# Editing a nanobody against ribosomal protein bS6

The target is bS6, a small ribosomal subunit protein from an Opitutae bacterium.

Target sequence: MSKRNYKATMVLDPRGNEGGSDEFISQMSDVIRSVDGEVKKVENLGPQDFARKSSSNLSNGVYFQFDIEADPMLPSRLLEKLSLEKKLDRIVVERL

Starting nanobody: EVQLVESGGGLVEAGGSLRLSCVASGLTSNISLLAWFRQVPGQEREFVSHIDAGTGKPYYADSVKGRFTISRDNAKNAMYLQMNELKPDDTAVYYCAAKQNYGGDEDVWVLKFFWGQGTQVTVSS

This is the structural model for those sequences.
Amino acid sequence: MSKRNYKATMVLDPRGNEGGSDEFISQMSDVIRSVDGEVKKVENLGPQDFARKSSSNLSNGVYFQFDIEADPMLPSRLLEKLSLEKKLDRIVVERL
Amino acid sequence: EVQLVESGGGLVEAGGSLRLSCVASGLTSNISLLAWFRQVPGQEREFVSHIDAGTGKPYYADSVKGRFTISRDNAKNAMYLQMNELKPDDTAVYYCAAKQNYGGDEDVWVLKFFWGQGTQVTVSS
């Protein structure tokens, strides 16, 4: 099956995460690998204000971007794996 | 706009019961009620209970198994948490959560969580 490149943008909800950015990156990298994704690059884009409050009454979050090489089923498997991840406000996966 | 409103919290003695309700508005076919979480100030938000949108199968955190029961009424867009045999350790703000999950083409996939404002549950010893 052909490999594809994806960019996953994750927004960390700081209210529920007492760990640091390095711990979040390590945890999310393990999740990506558990669904057969290869993490090629990770960027911590830092805290950013939302243009609008999140529906969870959050006005900002910490943004991370992961470059991933994986088969075409990666986005659906990753989102399913993260369905109960309390640290996330959102994740957006885009095919590159 | 998705709005989630929790109710049913309050003060109760240890061993007592409360029933929490979460009523949603603005739900579309790709947004569903998901779960109950709770949070004590200074701690991480803790999973309490989840109900599978398709099968209706419930799941519970070990700390609440046998005491709490989650249920859902799709006609009313409501989710409930029956809490029995309450303990002081159950004291927290309880949040209901919904998720939006869409994508289906190969270009963009989105998972977004929605949270209510919370309802306070206080269990006195």

The target's site centres on a helix (Pro75 to Ser83), the following loop and a strand (Asp89 to Arg95). Numbering is sequential along each chain, without antibody conventions. All structures and binding effects here are computed estimates, and none has been measured. Each mutant is compared with the parent sequence, the best design so far.

## A35S, D107S, K112G, F113Y

Problem: What do A35S in CDR1 and D107S, K112G and F113Y in CDR3 do?

Solution: The modelled interface deteriorates, and no reliable pose emerges. Glycine cannot make Lys112's salt bridge to target Asp89, and tyrosine adds a hydroxyl where Phe113 meets target Ser83 and Leu88. Neither effect is isolated.

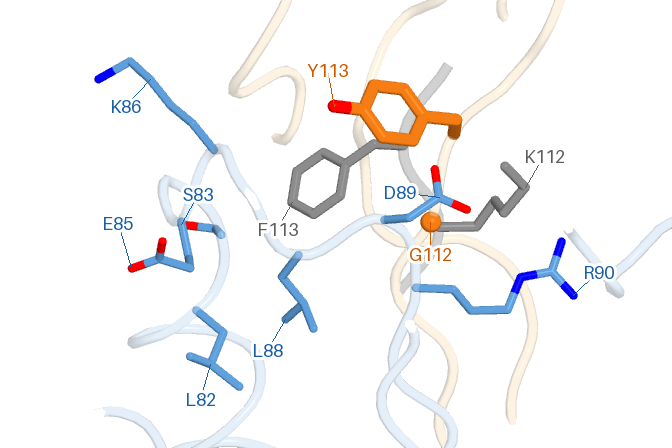
F113Y and K112G near target Ser83, Asp89 and Arg90, with old side chains gray, new ones orange and target residues blue. Only one of the repeated predictions is pictured each time, with dashes for its possible hydrogen bonds; only those that persist from model to model count as bonds in the text.

## N30G, D107R, K112Q, F113W

Problem: How does N30G in CDR1 fare with D107R, K112Q and F113W?

Solution: Predicted affinity is essentially unchanged. Gln112 gives up the salt bridge but also removes a positive charge beside target Arg90, a plausible trade. Arg107 and Trp113 retain backbone hydrogen bonds to target Arg95 and Asp89, respectively. The parent sequence stays.

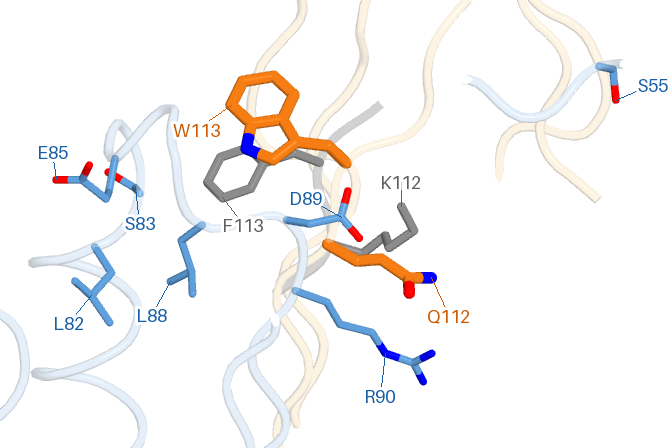
F113W and K112Q near target Leu88, Asp89 and Arg90.

## L34A, K99Y, D107E, F114Y

Problem: What follows from L34A in CDR1 plus K99Y, D107E and F114Y in CDR3?

Solution: The set is predicted to diminish binding, and placement becomes uncertain. Lys99 and Phe114 only graze the target, Leu34 makes no lasting contact, and Asp107 bonds through its backbone, so the contacts identify no culprit.

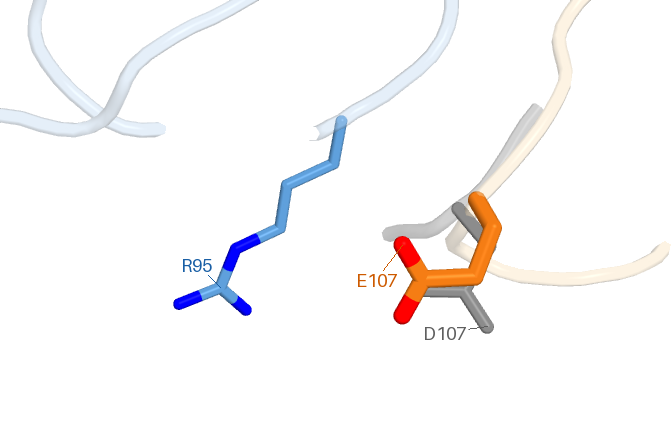
D107E beside target Arg95.

## N101G, D107K, L111F, F113W

Problem: How does CDR3 respond to N101G, D107K, L111F and F113W?

Solution: Predicted affinity is lower, with no dependable pose. Leu111 nestles against target Leu79, Leu82 and Ile91, a hydrophobic patch that phenylalanine might crowd, although the other edits could contribute.

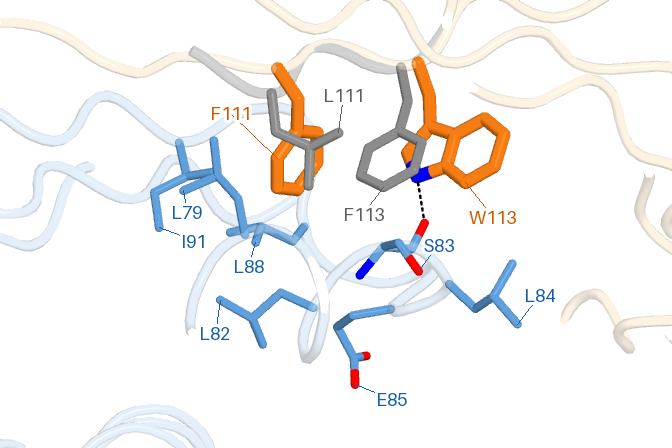
L111F and F113W near target Leu79, Leu82 and Ile91.

## L34V, L111T, F113I

Problem: What happens with the beta-branched side chains of L34V, L111T and F113I?

Solution: The modelled interface deteriorates and the pose is unresolved. Threonine is shorter and more polar than Leu111, so it may cover the same patch poorly. The accompanying edits prevent a firm attribution.

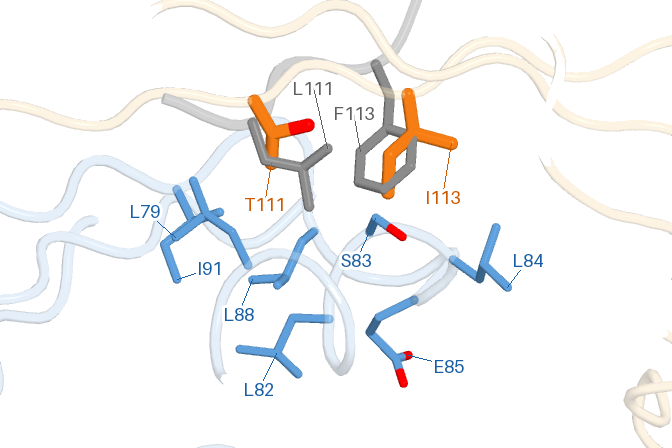
L111T and F113I near target Leu79, Leu88 and Ile91.

## K99R

Problem: What does the charge-preserving CDR3 edit K99R do alone?

Solution: It is predicted to diminish binding in this background. Lys99 only brushes target Ser83, and the arginine mutant has no trustworthy pose, so contacts cannot explain the loss.

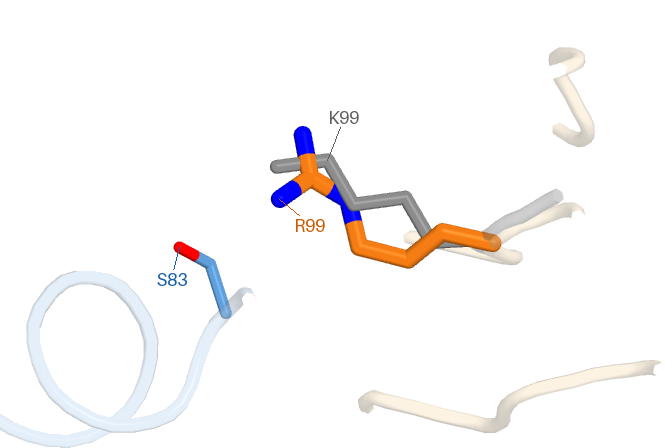
K99R beside target Ser83.

## F113Y

Problem: How does adding a hydroxyl through F113Y affect the interface?

Solution: Predicted affinity is lower, and docking becomes uncertain. The hydroxyl may be awkward to accommodate near target Ser83 and Leu88. Size alone seems an unlikely cause, since one Trp113 mutant holds its pose.

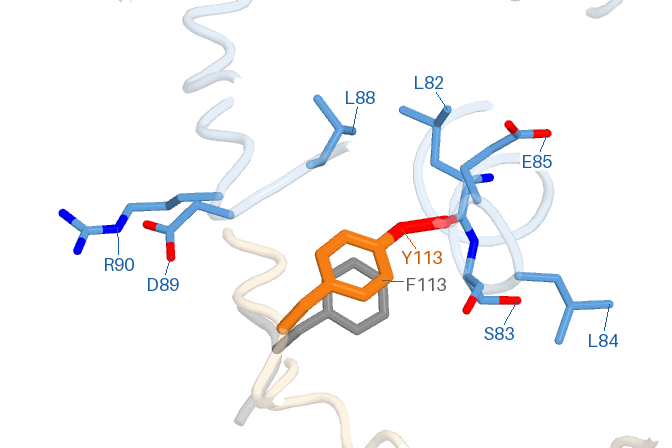
F113Y near target Ser83, Leu88 and Asp89.

## E106P

Problem: What does introducing proline into CDR3 with E106P do?

Solution: The modelled interface deteriorates, leaving no convincing pose. Glu106 has no persistent target contact, so proline may act by constraining the backbone just before the segment that pairs with the target strand.

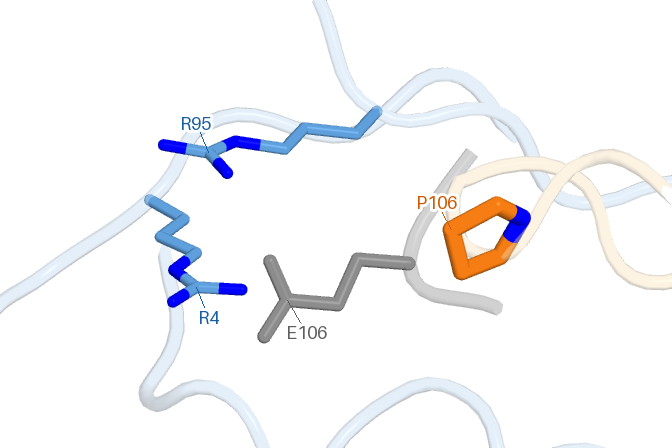
E106P near target Arg4 and Arg95.

## S32K, L33I, K99R, K112Q

Problem: How do S32K and L33I in CDR1 combine with K99R and K112Q?

Solution: Predicted affinity is much higher, and this mutant becomes the parent sequence. The pose shifts and both previously disengaged CDR1 positions make contact: Lys32 forms a salt bridge with target Glu80, and Ile33 rests against target Leu84. Gln112 still lies against target Arg90.

Arg99 now hydrogen-bonds to the backbone of target Leu82, Glu85, Leu88 and Asp89. Its guanidinium group suits the exposed carbonyls typical of a helix end. Because K99R alone scores a predicted loss, any benefit apparently depends on the accompanying edits.

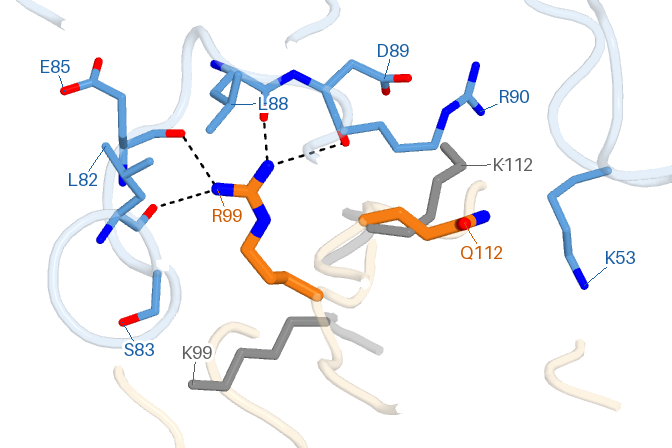
K99R and K112Q near target Leu82, Glu85, Asp89 and Arg90.

## D52R, N101R, D107R

Problem: What do arginines do in CDR2 (D52R) and CDR3 (N101R, D107R)?

Solution: The modelled interface improves, and all three carry forward. Where Asn101 only skims target Leu79, the longer Arg101 lies along it and hydrogen-bonds to target Ser76. Arg52 still grazes target Leu84, and Arg107 keeps its backbone bond. Arg101 is a plausible but unisolated contributor.

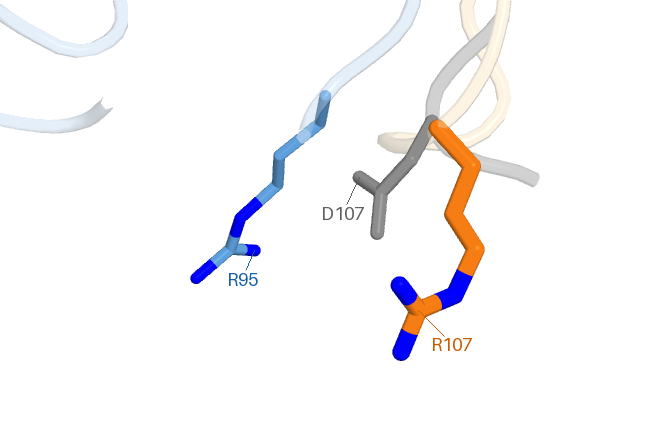
D107R beside target Arg95.

## K32R, R99Y, W109D, F113G

Problem: What is the effect of K32R, R99Y, W109D and F113G together?

Solution: Predicted affinity is far lower, with no credible pose. Tyrosine cannot reproduce Arg99's hydrogen-bond network, and aspartate puts a charge where Trp109 covers target Tyr6, Pro75 and Val93. Either could be costly, as could removing Phe113's ring.

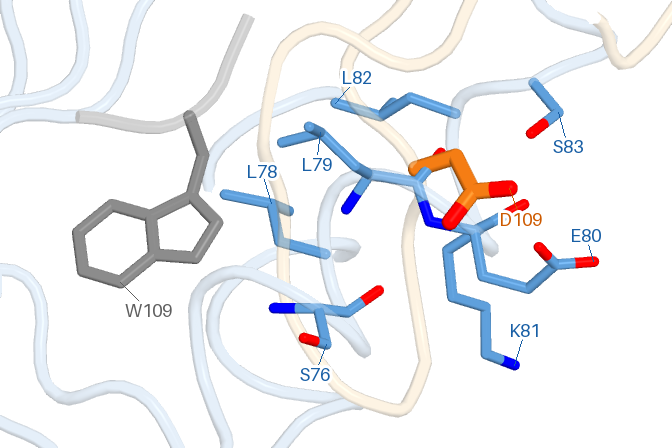
W109D near target Ser76 and Leu79, with the mutant laid onto the parent sequence's pose.

## E106P

Problem: How does E106P behave in the current parent sequence?

Solution: The modelled interface deteriorates sharply, although a pose survives. Glu106's slight contact with target Arg95 disappears, and binder Arg107 now sits close to that like charge. Backbone strain or the lost negative charge could underlie both proline results.

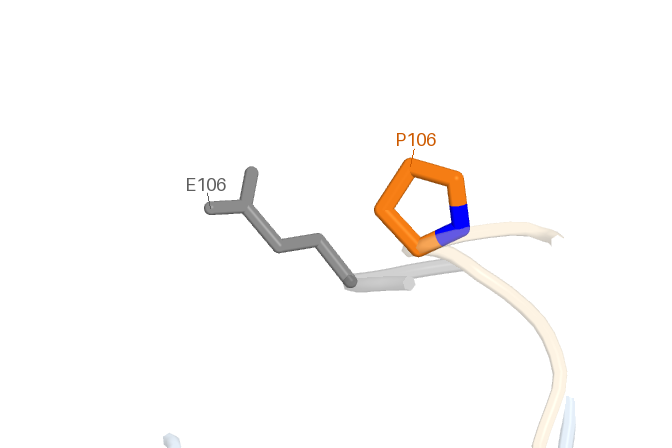
E106P, with no target residue close enough to be drawn.

## W109V

Problem: What does the smaller hydrophobic side chain of W109V do in CDR3?

Solution: This edit is predicted to diminish binding greatly, and no reliable pose remains. Trp109 spans target Tyr6, Pro75, Val93 and Arg95. Valine, like aspartate, probably cannot cover such a broad surface.

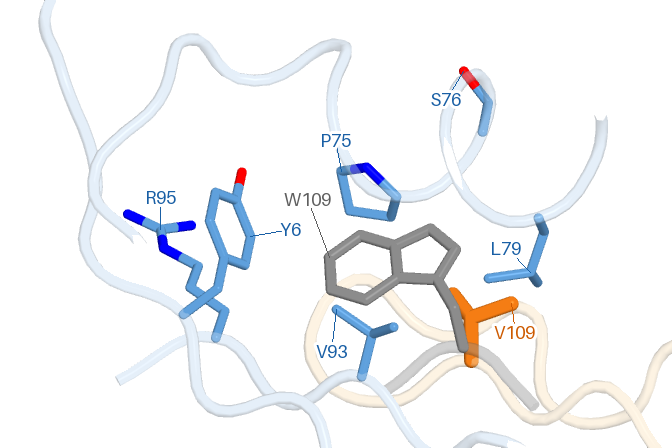
W109V near target Tyr6, Pro75, Val93 and Arg95.

## R52N, E106D, V110L, Q112E

Problem: How do R52N, E106D, V110L and Q112E fare together?

Solution: Predicted affinity is much lower and placement is uncertain. Leucine might crowd Val110's contact with target Val92. Glu112 could attract target Arg90 but repel target Asp89. The cause remains unresolved.

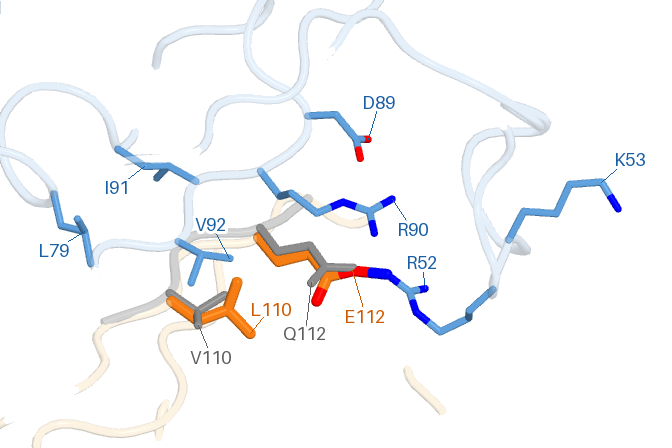
Q112E and V110L near target Asp89, Arg90 and Val92.

## I33L, R101H, F113L

Problem: What results from I33L, R101H and F113L?

Solution: The modelled interface deteriorates. Leu33 keeps its contact with target Leu84, and Leu113 its backbone bond. His101 touches target Leu79 but loses target Ser76, perhaps through shorter reach, while Arg99 loses its bond to target Leu82.

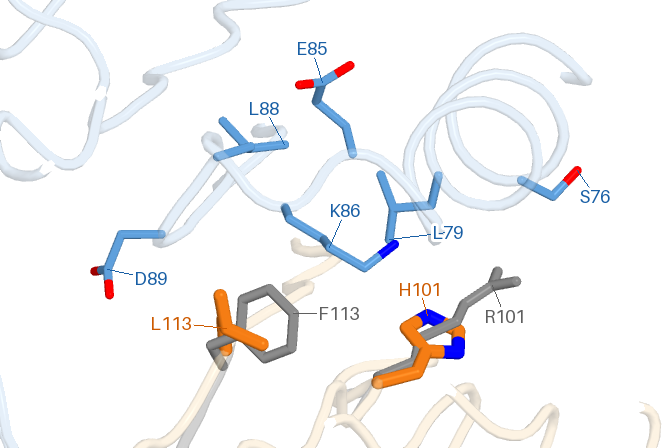
F113L and R101H near target Ser76, Leu79 and Asp89.

## G103R

Problem: What does replacing a CDR3 glycine through G103R do?

Solution: It is predicted to boost binding and joins the parent sequence. Neither glycine nor arginine steadily touches the target, so the gain is presumably indirect, perhaps through loop shape. Elsewhere, framework Arg45 meets target Leu58 and no longer sits near the like-charged target Arg15.

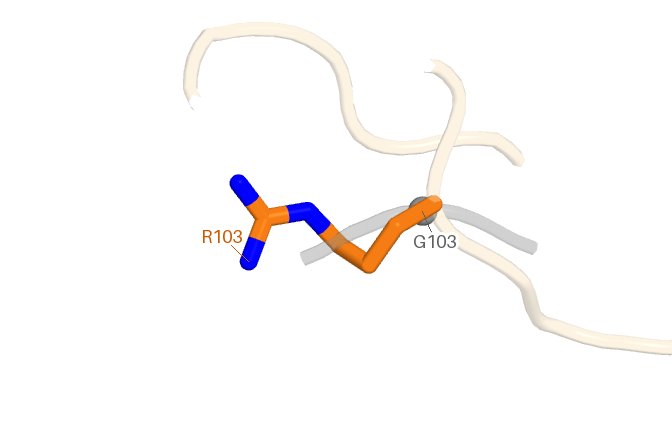
G103R, with no target residue close enough to be drawn.

## F113N

Problem: How does a small polar side chain, F113N, perform?

Solution: The modelled interface deteriorates markedly. The backbone bond to target Asp89 survives, but binder Lys32, Arg45 and Arg52 lose packing against target Ser83, Leu58 and Leu84, respectively. Phenylalanine may help position the wider interface.

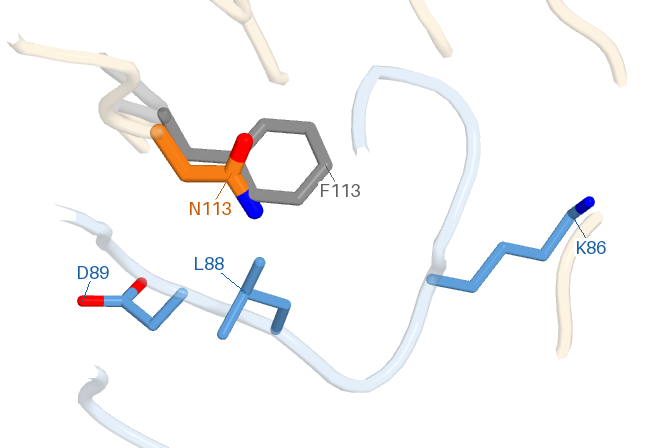
F113N near target Lys86, Leu88 and Asp89.

## R52M, R99N, R107N

Problem: What happens when R52M, R99N and R107N replace arginines with neutral residues?

Solution: Predicted affinity is far lower, and the pose shifts. Asn107 preserves its contacts, but Met52 leaves target Leu84. The shorter Asn99 bonds only to target Ser83, so losing Arg99's network is a likely, though unisolated, cause.

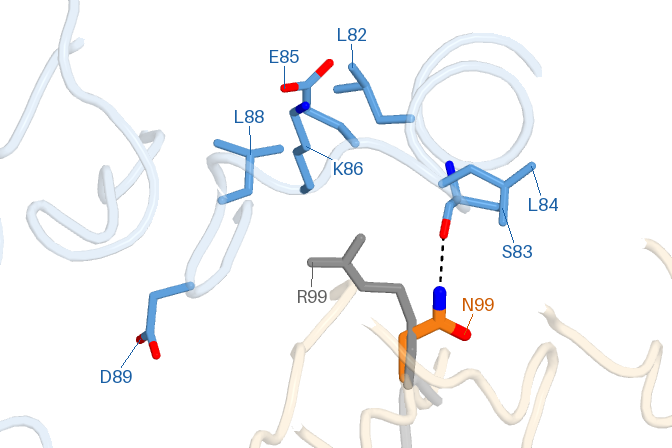
R99N near target Leu82, Ser83, Glu85 and Leu88.

## The resulting design

The best design is the G103R mutant, which also carries S32K, L33I, D52R, K99R, N101R, D107R and K112Q. Its modelled interface is confident, and its predicted affinity is far higher than at the start.

Final sequence: EVQLVESGGGLVEAGGSLRLSCVASGLTSNIKILAWFRQVPGQEREFVSHIRAGTGKPYYADSVKGRFTISRDNAKNAMYLQMNELKPDDTAVYYCAARQRYRGDERVWVLQFFWGQGTQVTVSS

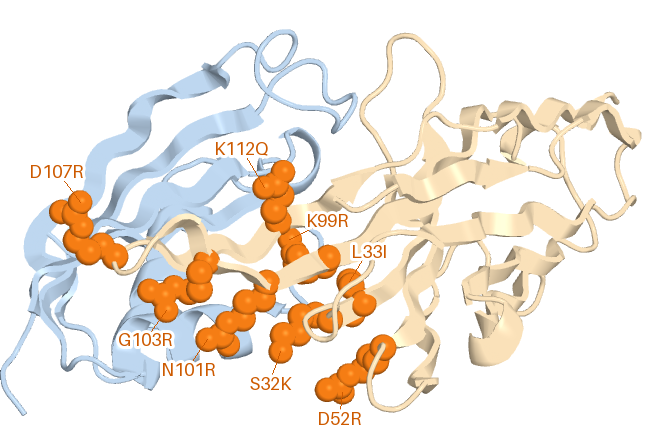
The final complex, with the target pale blue, the binder pale orange and side chains that differ from the start shown as orange spheres.

## What the target wants from a binder

The predictions favor a CDR3 whose backbone pairs with the target strand through binder positions 107, 109, 111 and 113. They favor broad, aromatic Trp109 over target Tyr6, Pro75 and Val93, aliphatic Leu111 against target Leu79, Leu82 and Ile91, and phenylalanine at 113.

Along the helix, they favor long, basic side chains in combination: Lys32 for target Glu80, Arg101 for target Ser76, and Arg99 for the backbone around the helix end. Neutral Gln112 is compatible with target Arg90, and Arg103 appears to help indirectly.

They disfavor shrinking Trp109, proline at 106, tyrosine or asparagine at 113, and adding K99R alone to the starting design.